Scientist: The target is the anti-sigma factor antagonist from Polymorphospora rubra.

Target sequence: MTFSTFNDLASLDALTLTWVTVGDGRVVLSVTGEVDIATSGELDRTLANVLHRPSVHRIEVDLAGLRFLDASGILALLRGSDRARRRGCQLLLTNVTPGVRRVLQITGASSVLGLGDGR

Starting nanobody, numbered sequentially along the chain: QVQLVESGGGSVQAGGSLRLSCVASGDISSIAGLGWFRQAPGKEREGVAALRTSSGSTYYADSVKGRFTVSLDNAKNTVYLQMNSLKPEDTALYYCAAADFYFGGLLLETLVDYWGQGTQVTVSA

Computed backbone of the complex, before any changes:
Amino acid sequence: MTFSTFNDLASLDALTLTWVTVGDGRVVLSVTGEVDIATSGELDRTLANVLHRPSVHRIEVDLAGLRFLDASGILALLRGSDRARRRGCQLLLTNVTPGVRRVLQITGASSVLGLGDGR
Amino acid sequence: QVQLVESGGGSVQAGGSLRLSCVASGDISSIAGLGWFRQAPGKEREGVAALRTSSGSTYYADSVKGRFTVSLDNAKNTVYLQMNSLKPEDTALYYCAAADFYFGGLLLETLVDYWGQGTQVTVSA
């Protein structure tokens, strides 16, 4: 009886990253699950790999499926943003829930990640 | 759709113990954080204890650390709050809370997606 239960680790991937090219140098990277010290390296590596592809000009990081984010995950996003800026590539966060937005504001990452508080 | 039902509240004398239970039902596989809040009369609701479902990590308010223990029985979809060495200032309505997104530490009230109806704990001197 392995039904709807809290967090069955045997049945859930901790982090799932998928990305697709959507035309004209645009990539959508979908982030599903949990980004913590155990998984943030995978996010960091994936962002670096996408940014090394020829002709990528814009990466949209879709956070609709994000369930957990700690400081290591915020750092991976910040490193990805810095890499994108150095390449002249735009990195945007999409589908940012109110909870994720508030955490990025509290940690001071929101302006760097382009979330703007109306400024 | 997640429903949370608390039980186990009651009256005890200072120094006593109570165990609160919260049974969860519905689409609970997406829940990343579980916790307990309390609200004393005339005060703001405050976080007491929290648990990250994926790791079992627990967090406590300073006022209850060492006295309260939050735990999860995943087989019963039940989160517990064991309250030992109770004090009159622990008197409050205790709420079970769950969140789809969790940033660790005590749950932030604004991030809570699902609330129970509350169970009263009264500690007399």

Colleague: Every structure and outcome here is a computed prediction, with no assay behind it.

Scientist: What's the verdict on R52S with S54D: tighter, looser or the same binding?

Colleague: Looser, by prediction. In the binder's CDR2, Arg52 forms salt bridges with the target's Glu34 and Asp36 and rests against its Phe68, while Ser54 hydrogen-bonds to that same glutamate. The mutant has no reliable placement on the target. Removing a positive charge and adding a negative one beside an acidic patch probably hurts, though neither mutation is isolated. The starting design remains our template.

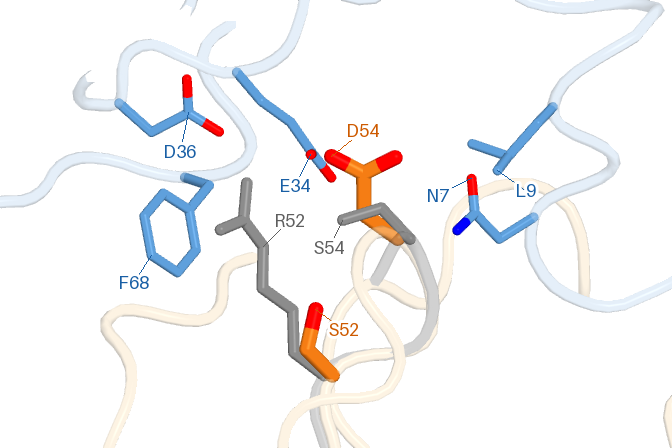
R52S and S54D laid onto the template's pose near target Glu34, Asp36 and Phe68, with old side chains gray, new ones orange and target residues blue. Only one of the repeated predictions is pictured each time, with dashes for its possible hydrogen bonds; the text counts only contacts that most of the models share.

Scientist: Is the I28T mutant a weaker or stronger partner?

Colleague: Apparently neither, in the model. Ile28 in CDR1 lies against the target's Ser4, Thr5 and Phe6. Threonine keeps the phenylalanine contact and hydrogen-bonds to the backbone of target Ser4, while binder Asn77 also settles against that ring. The polar bond may offset the lost packing. The template stays.

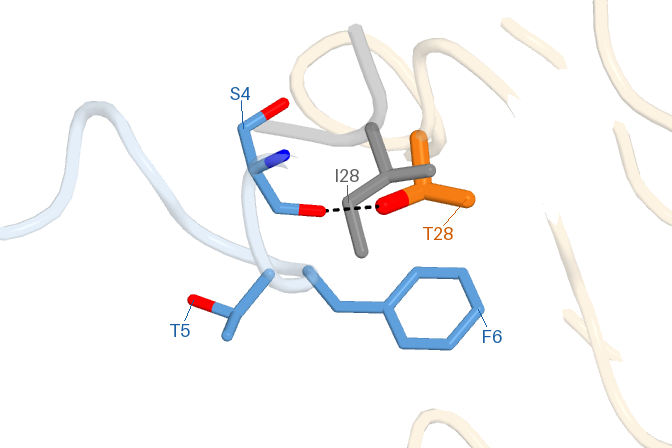
I28T beside target Ser4, Thr5 and Phe6.

Scientist: Should I prioritize R52W with F101N?

Colleague: No, predicted binding falls. Phe101 in CDR3 nestles among the target's Leu66, Arg67, Phe68, Leu69, Gly99 and Val100, a largely nonpolar site that probably suits asparagine poorly. Tryptophan, meanwhile, cannot supply the charge of binder Arg52. No dependable pose emerges, and either mutation could be responsible.

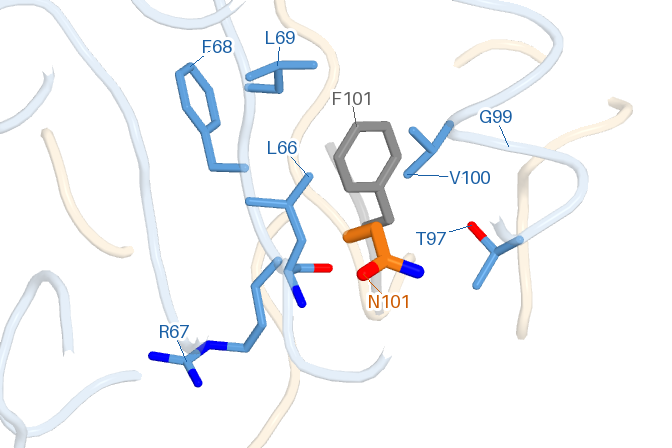
F101N laid onto the template's pose near target Leu66, Phe68, Leu69 and Val100.

Scientist: Is binding preserved, improved or reduced after L34I?

Colleague: Preserved, as modelled. Both leucine and isoleucine at this CDR1 position touch target Phe6, so either hydrophobic shape seems adequate. Binder Phe101 gains contact with target Val103, and binder Leu111 with target Arg102, without a net benefit. Leucine stays.

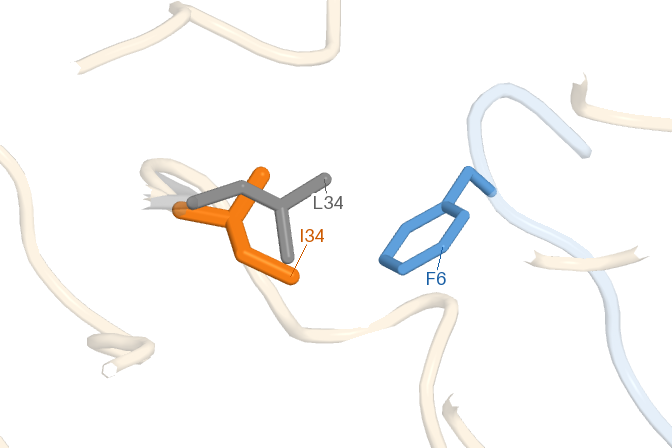
L34I next to target Phe6.

Scientist: Is S29Q an upgrade over the template?

Colleague: No, it's predicted to be a sideways move. Ser29 in CDR1 only grazes the target's Ser4, Thr5 and Asn7. The longer glutamine also brushes target Arg67 but finds no firm partner, so it isn't kept.

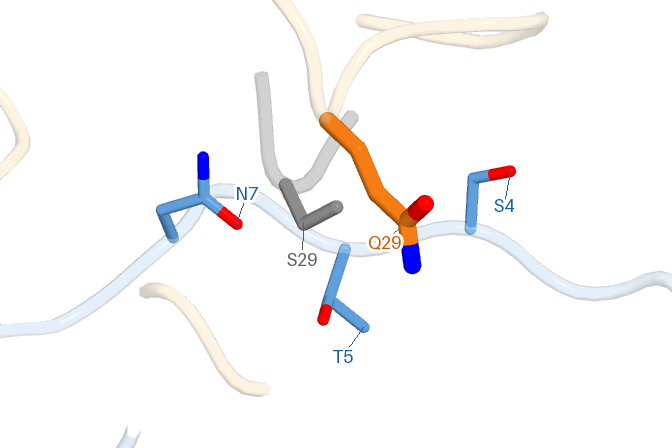
S29Q near target Ser4, Thr5 and Asn7.

Scientist: Tighter, looser or the same with G104S?

Colleague: Tighter, the prediction says. Gly104 in CDR3 hardly reaches target Phe68. Serine packs against it and forms a backbone-to-backbone hydrogen bond with target Leu69. Glycine has the same backbone groups, so serine may help by making the loop less flexible and favoring the bonded shape. This mutant becomes the template.

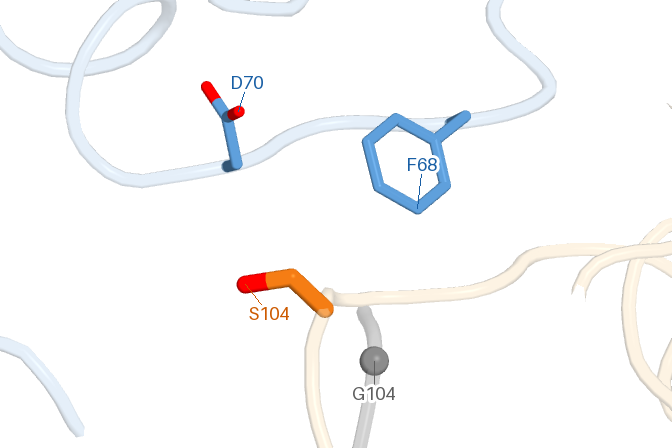
G104S beside target Phe68 and Asp70.

Scientist: Does Y102V make a weaker or stronger partner?

Colleague: Stronger, it appears from the model. Tyrosine and valine at this CDR3 position both touch target Phe68 and pair their backbone with that of target Arg67 and Leu69. Elsewhere, binder Ser104 gains contact with target Asp70, while binder Asn74 lets go of target Phe6. Those contacts don't clearly explain the gain, but valine favors an extended backbone, which may suit this strand-like pairing. Y102V joins the template.

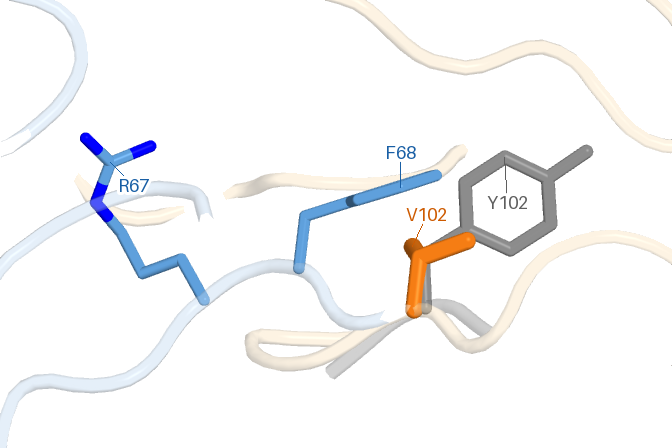
Y102V alongside target Arg67 and Phe68.

Scientist: Should S104I be a priority?

Colleague: No, expected binding falls sharply. Isoleucine touches target Phe68 and Asp70 as serine does, but the backbone bond to target Leu69 is missing. A bulky, branched side chain may fit poorly where the chains run so close. Serine stays.

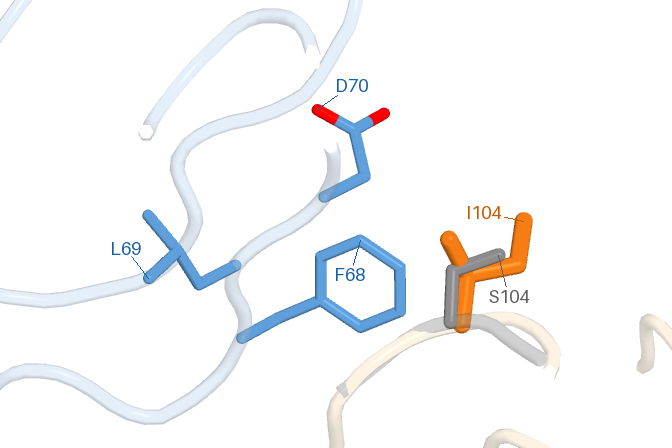
S104I near target Phe68, Leu69 and Asp70.

Scientist: With I28L and S104I together, is binding preserved, improved or reduced?

Colleague: Greatly reduced, by prediction. Binder Leu28 keeps contact with target Phe6 and trades packing on target Ser4 and Thr5 for a backbone hydrogen bond to that serine, as binder Ser29 now makes too. Binder Ile104 retains the bond to target Leu69 this time, so losing it cannot be the whole explanation. Isoleucine remains the likely culprit, since it does similar damage alone. Neither mutation is kept.

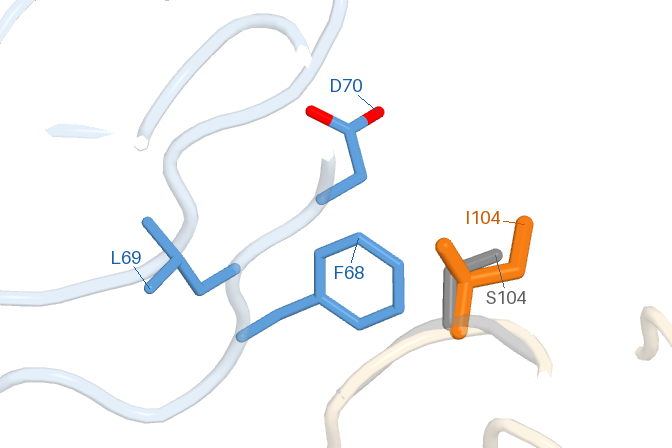
S104I in the double mutant, near target Phe68, Leu69 and Asp70.

Scientist: Is S54G an upgrade?

Colleague: Yes, a predicted upgrade. Binder Ser54 gives up its hydrogen bond to target Glu34, and glycine only skims that residue and the target's Leu9 and Ala10. However, binder Ile31, through its backbone, and Thr53 now hydrogen-bond to target Arg67, and binder Arg52 packs against the glutamate. Some packing is lost at binder Ile28 and Ser104. The loops seem to resettle favorably, and Gly54 enters the template.

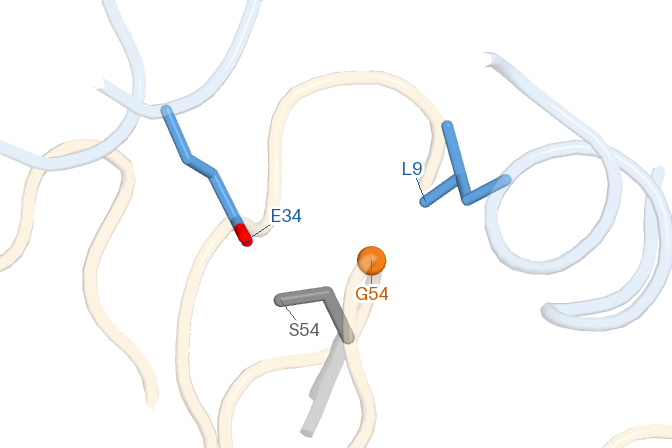
S54G near target Leu9 and Glu34.

Scientist: What's your verdict on G54Q with F103W?

Colleague: Tighter in the model. Binder Gln54 reaches what glycine cannot, hydrogen-bonding to target Arg67 and the backbone of target Asp13 while lying against target Glu34. In CDR3, Trp103 covers the same target residues as phenylalanine: Leu69, Asp70, Ile74, Val103 and Thr107. Binder Arg52 and Phe101 each lose a little packing. The new polar bonds, the larger ring on a mostly hydrophobic patch, or both could account for the gain. Both mutations go into the template.

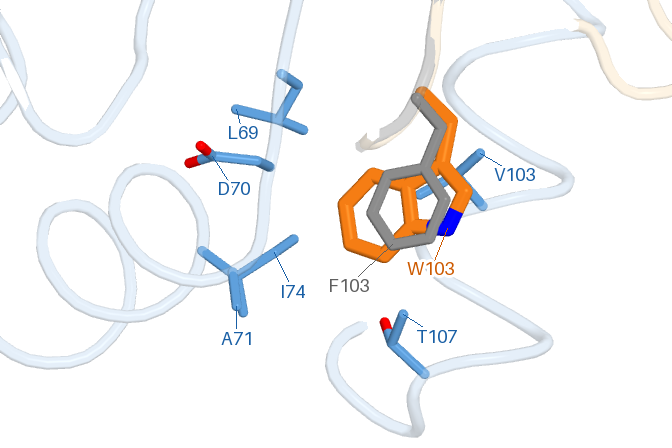
F103W among target Leu69, Asp70, Ile74, Val103 and Thr107.

Scientist: Is the F101K mutant a weaker or stronger partner?

Colleague: Much weaker, it appears, with no trustworthy pose in the prediction. Lysine replaces the ring that sits among target Leu66, Phe68, Leu69 and Val100. Burying a positive charge there, close to target Arg67, is probably costly. Phenylalanine stays.

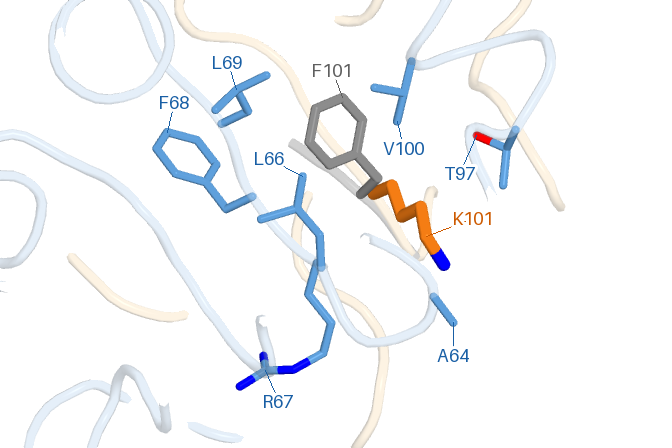
F101K near target Leu66, Arg67, Phe68, Leu69 and Val100.

Scientist: Should I prioritize D100T?

Colleague: There's no particular reason to, as computed binding is about unchanged. Aspartate and threonine at this CDR3 position both make only glancing contact with target Leu66 and Arg67, so the charge seems to matter little. Added packing by binder Arg52, Phe101 and Thr110 brings no clear benefit, and the template stands.

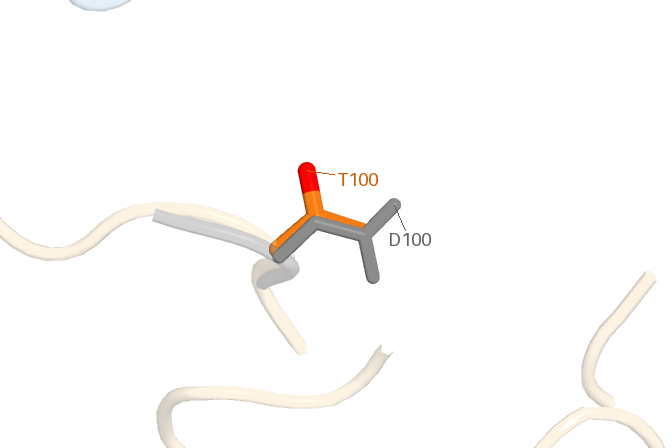
D100T, with no target residue close enough to be drawn.

Scientist: Does R52Y preserve, improve or reduce binding?

Colleague: It reduces predicted binding greatly, and the model cannot place the binder with confidence. Tyrosine could in principle lie against target Phe68, but it cannot form salt bridges with target Glu34 and Asp36. With arginine changed alone, this is the clearest sign that its charge and reach matter. We keep it.

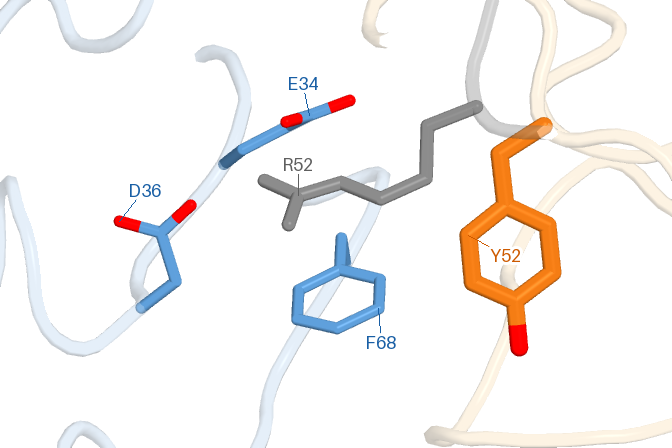
R52Y facing target Glu34, Asp36 and Phe68.

Scientist: Is I28V with F101L an upgrade over the template?

Colleague: No, it's a predicted downgrade. Binder Ile28 touches the target's Phe3, Thr5 and Phe6, whereas the shorter valine holds no stable contact, and binder Ser29 also loses target Phe3. Binder Leu101 keeps most of phenylalanine's neighbors but misses target Leu69. Both mutations shrink a hydrophobic side chain, and their effects can't be separated. Neither is kept.

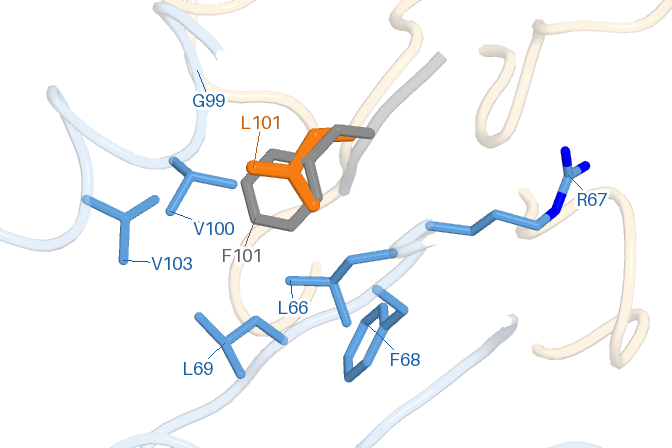
F101L near target Leu66, Arg67, Phe68, Leu69 and Val100.

Scientist: Which design comes out best overall?

Colleague: The one carrying S54Q, Y102V, F103W and G104S relative to the start. It is predicted to bind far better, with a confidently modelled interface.

Its sequence is: QVQLVESGGGSVQAGGSLRLSCVASGDISSIAGLGWFRQAPGKEREGVAALRTQSGSTYYADSVKGRFTVSLDNAKNTVYLQMNSLKPEDTALYYCAAADFVWSGLLLETLVDYWGQGTQVTVSA

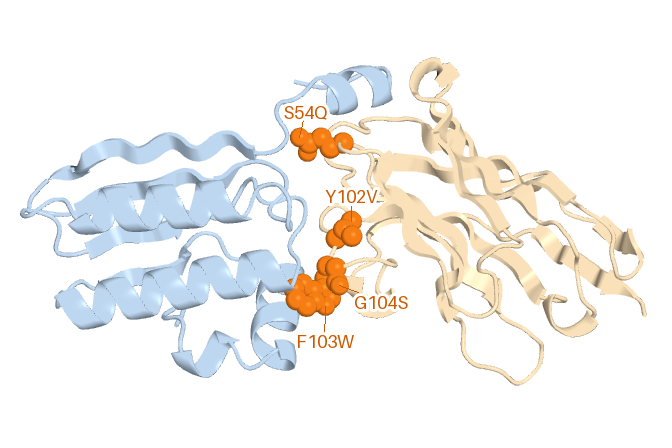
The final complex, with the target pale blue, the binder pale orange and side chains that differ from the start as orange spheres.

Scientist: So what does this target want from a binder?

Colleague: The predictions favor a positive, long side chain, Arg52, facing the target's Glu34 and Asp36, and an aromatic Phe101 filling the site around target Leu66, Leu69 and Val100. Every mutant that replaces either fares worse.

They also favor CDR3 pairing its backbone with target Arg67 and Leu69, with valine at binder position 102 and a small serine at 104. Between them, a large aromatic covers target Ile74 and Val103. The best design pairs tryptophan there with Gln54, which offers hydrogen bonds to target Asp13 and Arg67, though their separate contributions are unknown.

Target Phe6 is cradled by CDR1 and framework residues, including binder Ala24, Ile28, Ile31, Leu34 and Leu72. There is some latitude here, with threonine tolerated at binder position 28 and isoleucine at 34, while the mutations tried at the peripheral positions 29 and 100 change little.

On these predictions, avoid an uncharged residue at binder position 52, a polar or charged one at 101, and a bulky, branched one at 104.